Designing a minibinder against bacterial MsrB

The target was the bacterial peptide methionine sulfoxide reductase MsrB: MADDKTLTDAEWRERLSPEQYHVLREAGTERAFTGKYDKHYDAGEYYCAGCGAKLFASDAKYNSGCGWPAFTKPAEGEAVTEHRDTSFGMVRTEVVCSNCDGHLGHVFPDGPPDAGGMRYCINSASLSFEPDDTSGDDAD

The starting design was a 66-residue helical minibinder: SPYEELVEILIRILEENGIIKSEEQREMYRKLYSETMKGSAEERDKVIEYFAETNPKYNHEILPYQ

Predicted starting complex, target first:
């Protein structure tokens, strides 16, 4: 079986919507304040929309006011991988899914000091949300 | 052009953030962004998005140019 790091562009285009492909595979950025998780604070978990790896939890999500989902930390330290990104004369730290190398967004050192000082600025299109669920007991 | 004003806003942001430390750097960035503004709307939007993501406190000044 092929792992997610060996999928072809055609296979990714079949798996992903055009918006998801643009972000995850072409390192695109959704327009500020337009993503479905920008103002989303329900309790639950955020998974990579490309490969399904767990990336972030709602308890790390906060309102940065920046126009993209913001998290203080990944769900696990190795869930994401960081790379240097130099564009337009600036240097940023790119954040990718460690499992499939999909582009998620960037991380900045301007986050809440009491939560470690980091802001993971993540595209909604790179994520799939699953609400907290105690199985069938919460069926209402 | 409306983009001349945007370029000056971007330059000010870089100065306030300590990225631009000399007149030579200022002119380098001004030339870079002035040339970008002559490009496609897509190219202009990418620069605006870069600044908005990196410098969220300035979004009220730069997002109107999208």
């Amino acid at each position: 079986m092929a792992d997610d790091k060996t999928l072809t562009d055609a296979e990714w285009r079949e798996r992903l919507s055009p918006e998801q492909y643009h972000v995850l595979r072409e390192a695109g950025t959704e327009r500020a304040f337009t993503g479905k998780y920008d103002k989303h604070y329900d309790a639950g978990e955020y998974y990579c929309a490309g490969c399904g790896a767990k990336l972030f939890a709602s308890d790390a999500k906060y309102n940065s006011g920046c126009g993209w989902p913001a998290f203080t930390k990944p769900a696990e330290g190795e869930a994401v991988t960081e790379h240097r990104d130099t564009s337009f004369g600036m240097v940023r730290t790119e954040v990718v899914c460690s499992n499939c190398d999909g582009h998620l967004g960037h991380v900045f050192p301007d986050g809440p000091p009491d939560a470690g000082g980091m802001r993971y600025c993540i595209n909604s299109a790179s994520l799939s949300f699953e609400p907290d669920d105690t199985s069938g007991d919460d069926a209402d | 052009s409306p983009y001349e004003e945007l370029v000056e806003i971007l330059i000010r942001i870089l100065e306030e953030n300590g990225i631009i430390k000399s007149e030579e750097q200022r002119e380098m960035y001004r030339k870079l962004y002035s040339e970008t503004m002559k490009g496609s709307a897509e190219e202009r939007d990418k620069v605006i998005e870069y600044f908005a993501e990196t410098n969220p406190k300035y979004n009220h000044e730069i997002l109107p140019y999208q």

Let us begin with the site. In one part, the target presented Phe88, Gly89 and Met90 to the binder's first three helices. The third helix also faced the target's Trp68, Arg92, His106 and Phe108, while the fourth helix and tail reached target loops carrying Cys66, Arg31, Ala32 and Phe33. All structures and effects on binding here were a model's predictions, presumably reasonable guesses, and none was measured. Each variant was compared with its parent, the best design up to that point.

1. Judged against the parent, the Tyr50Phe variant had a firmer predicted hold. In the binder's third helix, either ring lay against the target's Ser87, Phe88, Met90 and Arg92, although binder Lys46 now lost touch with target Phe88. Removing the hydroxyl may have lowered the cost of burying the ring among largely nonpolar neighbours. Phe50 was carried forward.

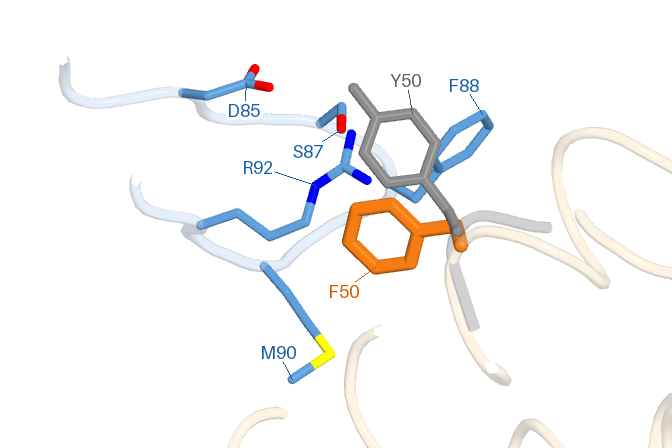
Tyr50Phe is shown with the old side chain in gray, the new one in orange, and target residues including Phe88, Met90 and Arg92 in blue. Here and below, any dashes link polar atoms that lie close in one sampled model; some don't hold up in repeat predictions, and the text doesn't count them.

2. Computed binding strength for Tyr29Lys, in the second helix, was lower than for the parent. The tyrosine had rested on target Gly89, whereas the lysine hydrogen-bonded to that residue's backbone. Binder Tyr33 also lost its hydrogen bond to the backbone of target Phe88. The new bond apparently did not repay these losses, and Tyr29 stayed.

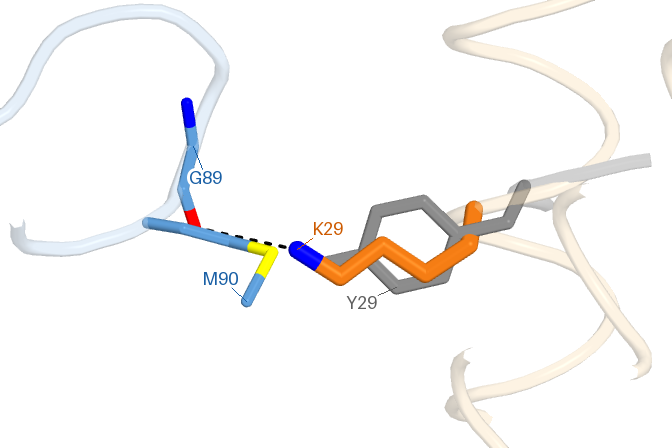
Tyr29Lys appears beside target Gly89 and Met90.

3. Together, the third-helix mutations Val47Trp, Glu53Phe and Thr54Tyr were predicted to hurt binding badly. In the parent, Val47 touched target Phe88, Thr54 touched target Phe108, and Glu53's contacts included a salt bridge to target Arg92. The variant could not be placed reliably and was dropped. Three bulky rings may have crowded the interface, but none could be blamed individually.

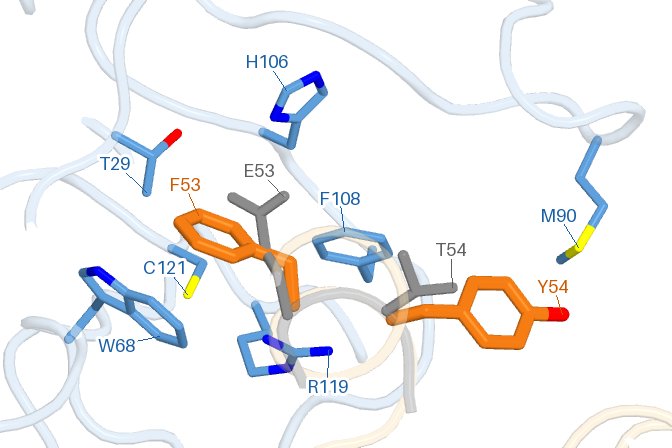
Glu53Phe and Thr54Tyr are drawn among target residues including Trp68, His106 and Phe108.

4. Of the parent and the variant combining Leu14Phe, Tyr29Ser and Thr54Ser, the better predicted binder was the parent. Position 14, in the first helix, still met target Met90, and position 54 still met target Phe108, but Ser29 made no lasting contact. Losing the ring against target Gly89 was a plausible cost, though inseparable from the other mutations. None was kept.

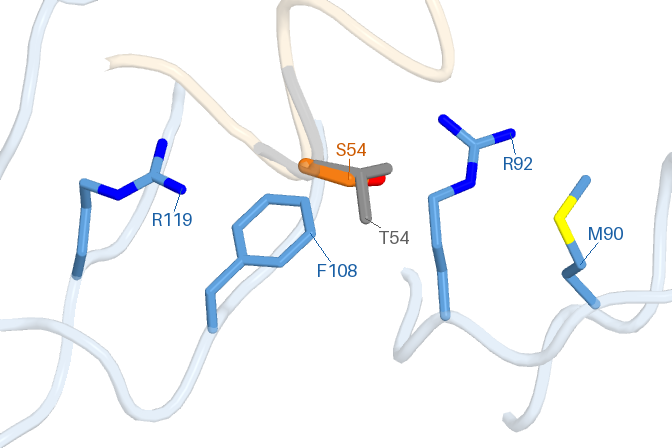
Thr54Ser is shown with target Met90, Arg92, Phe108 and Arg119.

5. Once Asn59Lys was introduced, the design became a far weaker binder in the model. This fourth-helix asparagine had hydrogen-bonded to the backbone of target Cys66. With lysine, the arrangement of the complex was uncertain, so we can only suspect that a long, charged side chain fitted poorly against that loop. Asn59 remained.

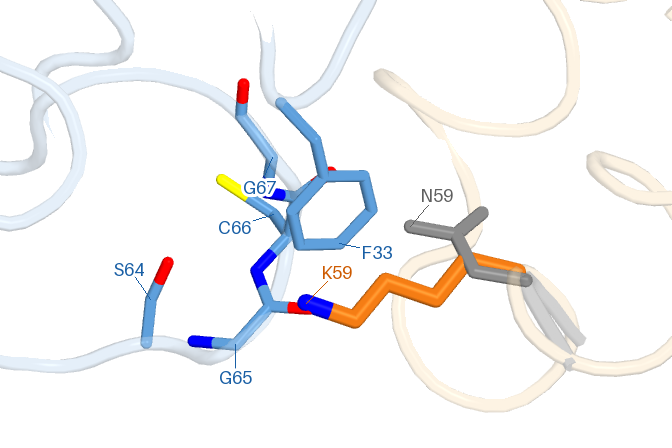
Asn59Lys is laid onto the parent's pose near target Phe33, Gly65 and Cys66.

6. The modelled hold of the Glu49Tyr variant was firmer than the parent's. The third-helix glutamate had only grazed the target, whereas tyrosine settled against target Thr29, Arg31 and Trp68, probably giving them a broad surface to pack on. Elsewhere, binder Lys46 regained target Phe88 and binder Gln66 hydrogen-bonded to the backbone of target Ala32, while binder Glu53 stopped packing against target His106. Tyr49 was adopted.

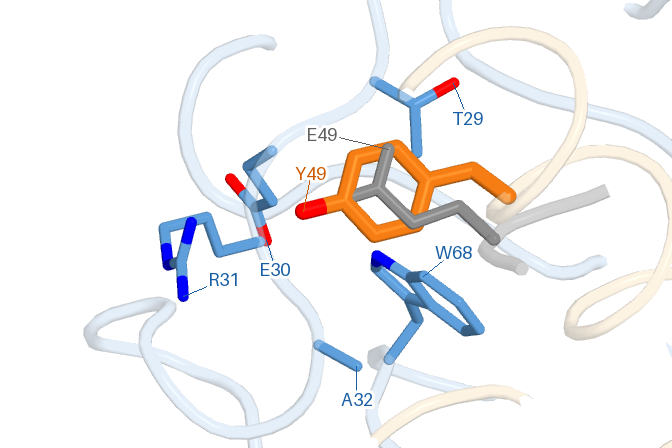
Glu49Tyr appears with target residues including Thr29, Arg31 and Trp68.

7. Predicted binding strength for Val47Leu was higher than for the parent. Both side chains reached from the third helix to target Phe88, so the contacts alone did not explain the gain. Leucine's longer reach, or its greater preference for helices, may have contributed. This variant became the parent.

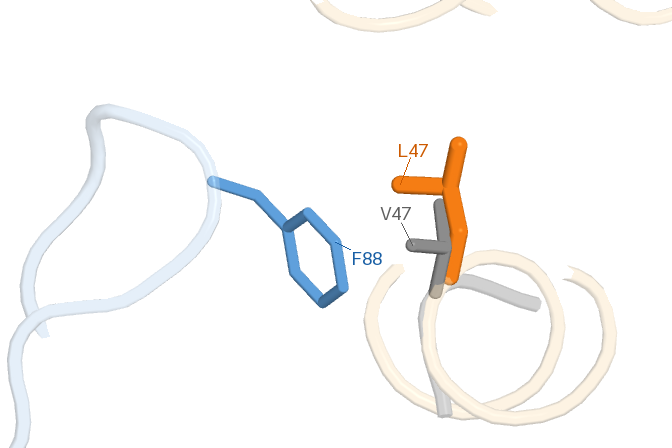
Val47Leu is drawn next to target Phe88.

8. The Leu63Arg mutation hurt computed binding severely. In the fourth helix, leucine had covered target Ala32 and Phe33; arginine kept only Phe33, and binder Gln66 lost its contacts with target Arg31 and Ala32. New hydrogen bonds elsewhere, to target His106 and Gly65, did not compensate. This nonpolar patch seemed ill suited to a charge, and Leu63 was retained.

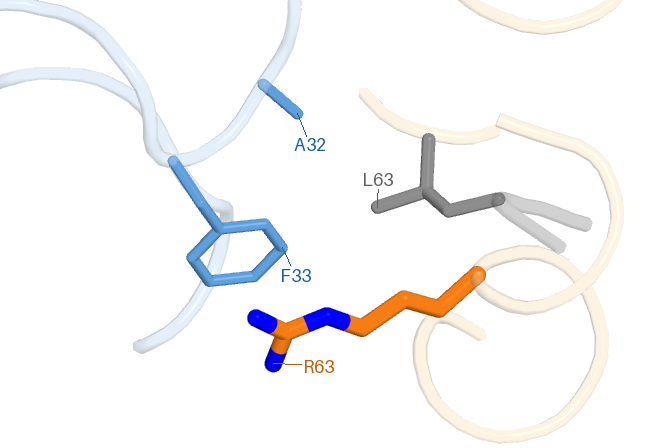
Leu63Arg is shown beside target Ala32 and Phe33.

9. Between the parent and the Asn55Phe variant, the better binder was predicted to be the variant. In the loop after the third helix, asparagine had no consistent partner on the target. Phenylalanine reached target Met90, whose flexible, sulfur-containing side chain is a good match for aromatic rings. That added packing probably explained the gain, and Phe55 was kept.

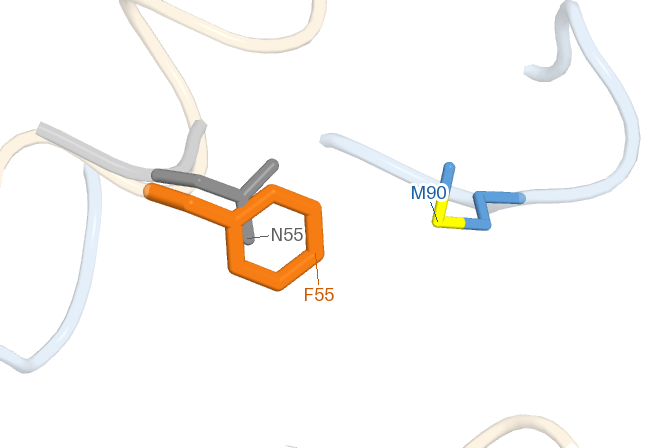
Asn55Phe appears alongside target Met90.

10. With Phe50Ser, Glu53Lys and Pro56Tyr introduced, the design was expected to bind far more weakly. No dependable arrangement of the complex emerged. The mutations removed the ring against target Phe88 and Met90, reversed the charge facing target Arg92, and replaced a fourth-helix proline that had touched target Cys66 and Arg119. Any of these could have mattered, and all were discarded.

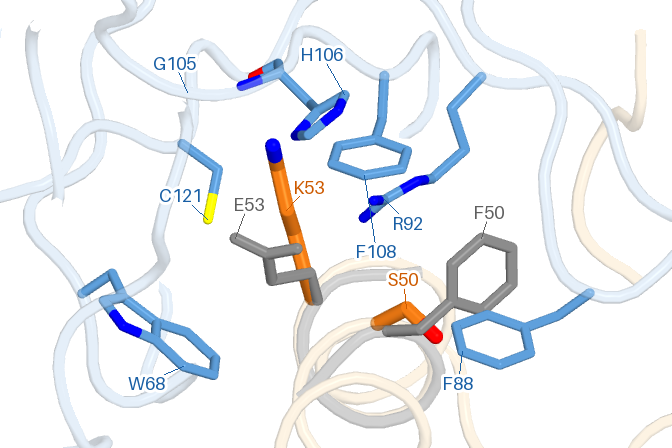
Glu53Lys and Phe50Ser are laid onto the parent's pose near target Trp68, Phe88, Arg92 and Phe108.

11. Compared with the parent, Thr54Asp had a much looser predicted hold. Aspartate preserved threonine's contact with target Phe108 and also touched target Arg92, but formed no salt bridge. Placing a poorly compensated charge against an aromatic ring was probably costly, even with an arginine nearby. The parent was unchanged.

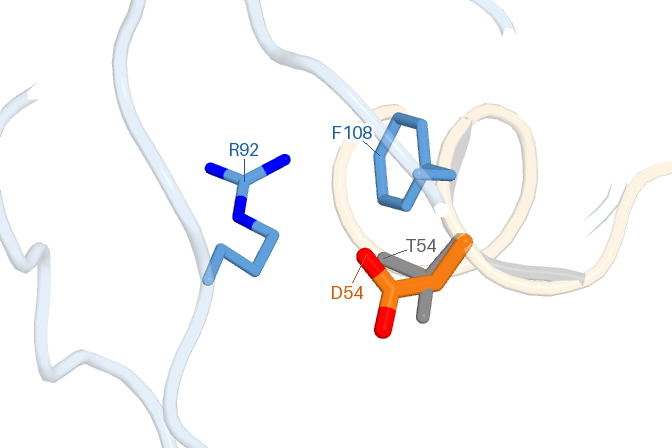
Thr54Asp is drawn with target Arg92 and Phe108.

12. Modelled binding strength for Glu53Val was about level with the parent's. Valine gave up the salt bridge to target Arg92 but kept the packing against target Trp68 and Phe108 and the backbone hydrogen bond to target Arg119. It also touched target Cys121, while binder Thr54 picked up a hydrogen bond to Arg92. These exchanges may have balanced out, and Glu53 stayed.

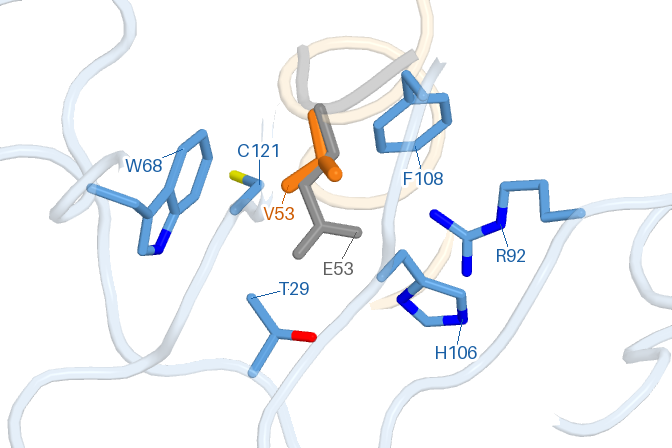
Glu53Val is shown among target residues including Trp68, Arg92, Phe108 and Cys121.

13. The Gln66Asp mutation seemed to do next to nothing for predicted binding. At the binder's C-terminus, aspartate still lay against target Arg31 and formed a salt bridge with it, but lost glutamine's hydrogen bond to the backbone of target Ala32. One polar interaction apparently substituted for another. The mutation was not adopted.

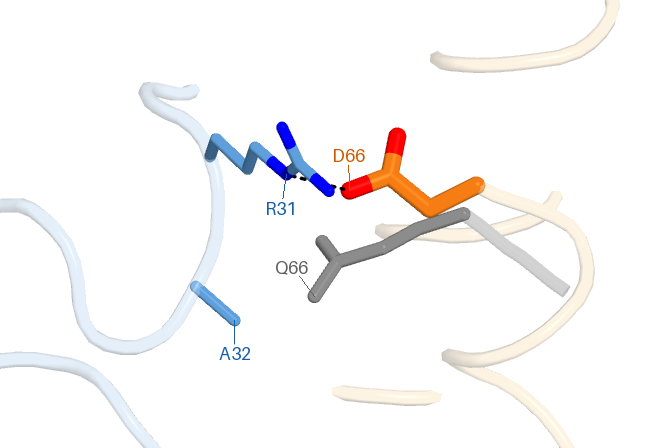
Gln66Asp appears beside target Arg31 and Ala32.

14. Of the parent and the Glu53Met variant, neither was clearly the better binder in the model. Like valine, methionine exchanged the salt bridge to target Arg92 for contact with target Cys121, keeping target Trp68, Phe108 and Arg119 as partners. This again suggested that nonpolar packing could stand in for the charge pair. Glu53 was retained.

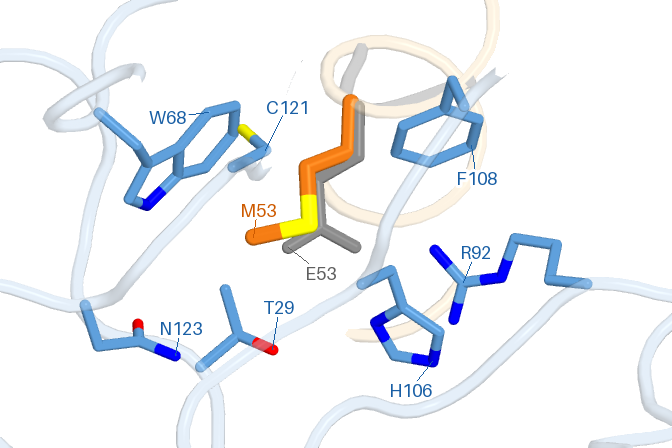
Glu53Met is drawn among target residues including Trp68, Arg92, Phe108 and Cys121.

15. Once Asn59His was introduced, predicted binding became neither appreciably tighter nor weaker. Histidine hydrogen-bonded to the target backbone at Gly65 instead of Cys66 and touched target Phe33. Recall lysine at this position: the contrast suggested that the loop preferred a compact, largely neutral hydrogen-bonding partner. The parent kept Asn59.

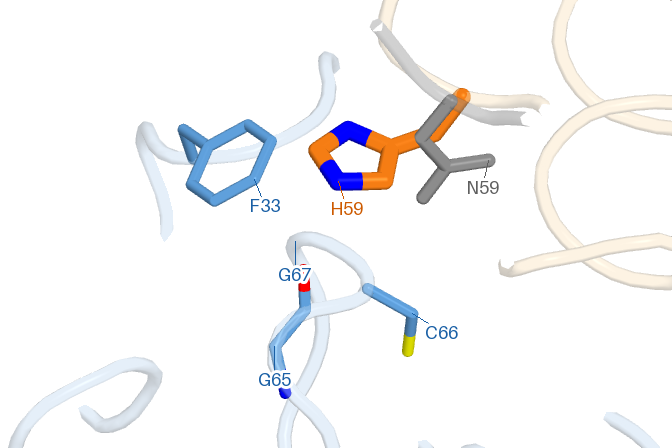
Asn59His is shown with target Phe33, Gly65, Cys66 and Gly67.

16. Judged against the parent, the variant combining Tyr49Trp, Ala52Met and Thr54Phe had a firmer computed hold. Along the third helix, Trp49 kept tyrosine's partners, Met52 reached beyond target Trp68 to Ala32 and Phe33, and Phe54 extended from target Phe108 to Met90 and Arg92. Binder Ile19 gained target Met90 and binder Glu53 regained target His106, while binder Leu63 lost target Ala32. Broader nonpolar packing probably helped, though no single mutation could take the credit. All three were carried forward.

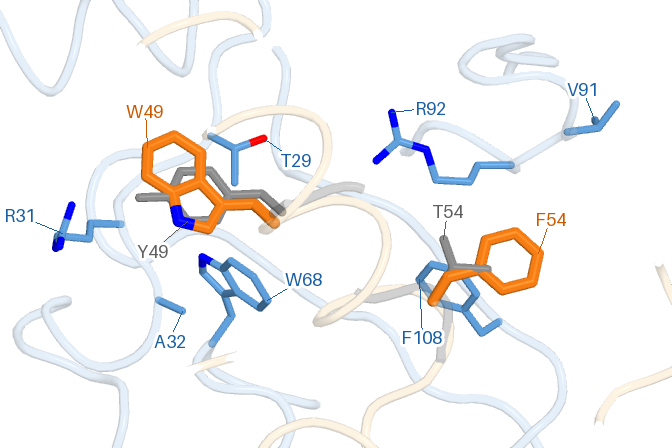
Tyr49Trp and Thr54Phe appear with target residues including Arg31, Trp68, Arg92 and Phe108.

17. Expected binding strength for Trp49Met was roughly level with the parent's. Methionine touched the same target residues, Thr29, Arg31 and Trp68, suggesting that a sizeable, mostly nonpolar side chain sufficed even without a ring. Trp49 stayed.

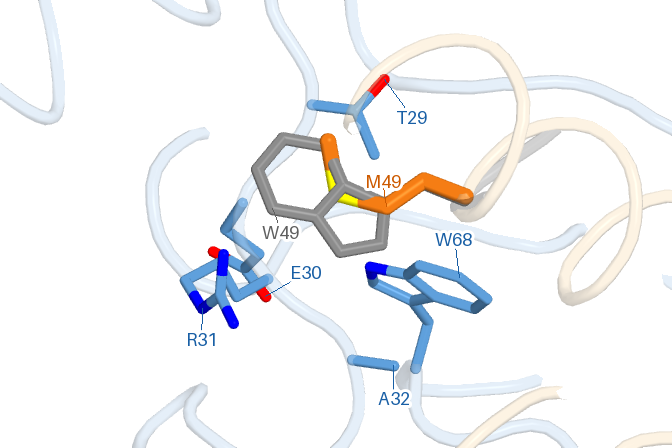
Trp49Met is drawn near target Thr29, Arg31 and Trp68.

The best design overall was variant 16, predicted to bind far better than the start. It carried Val47Leu, Glu49Trp, Tyr50Phe, Ala52Met, Thr54Phe and Asn55Phe.

Its sequence was: SPYEELVEILIRILEENGIIKSEEQREMYRKLYSETMKGSAEERDKLIWFFMEFFPKYNHEILPYQ

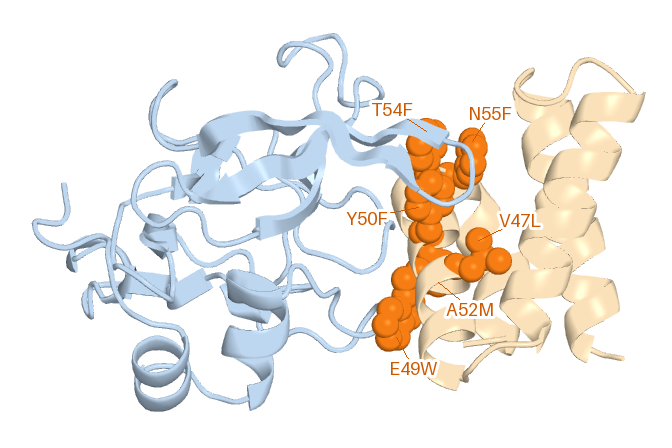
The whole final complex is shown with the target in pale blue, the binder in pale orange, and side chains that differ from the start as orange spheres.

So what did this target want? The predictions favored a broad nonpolar face on the binder's third helix and adjoining loop: leucine at 47 and phenylalanine at 50 and 55 around target Phe88 and Met90, and an aromatic residue or methionine at 49 against target Thr29, Arg31 and Trp68. Binder Met52 and Phe54 extended that face, though they were tried only in combination. Position 53 accepted glutamate, valine or methionine. Around the edges, the predictions favored tyrosine at binder position 29, asparagine or histidine at 59, and leucine at 63, with either glutamine or aspartate at 66. They argued against lysine at 29 or 59, aspartate at 54 and arginine at 63. Nor was bulk alone enough, since combining Trp47, Phe53 and Tyr54 in the binder was strongly disfavored.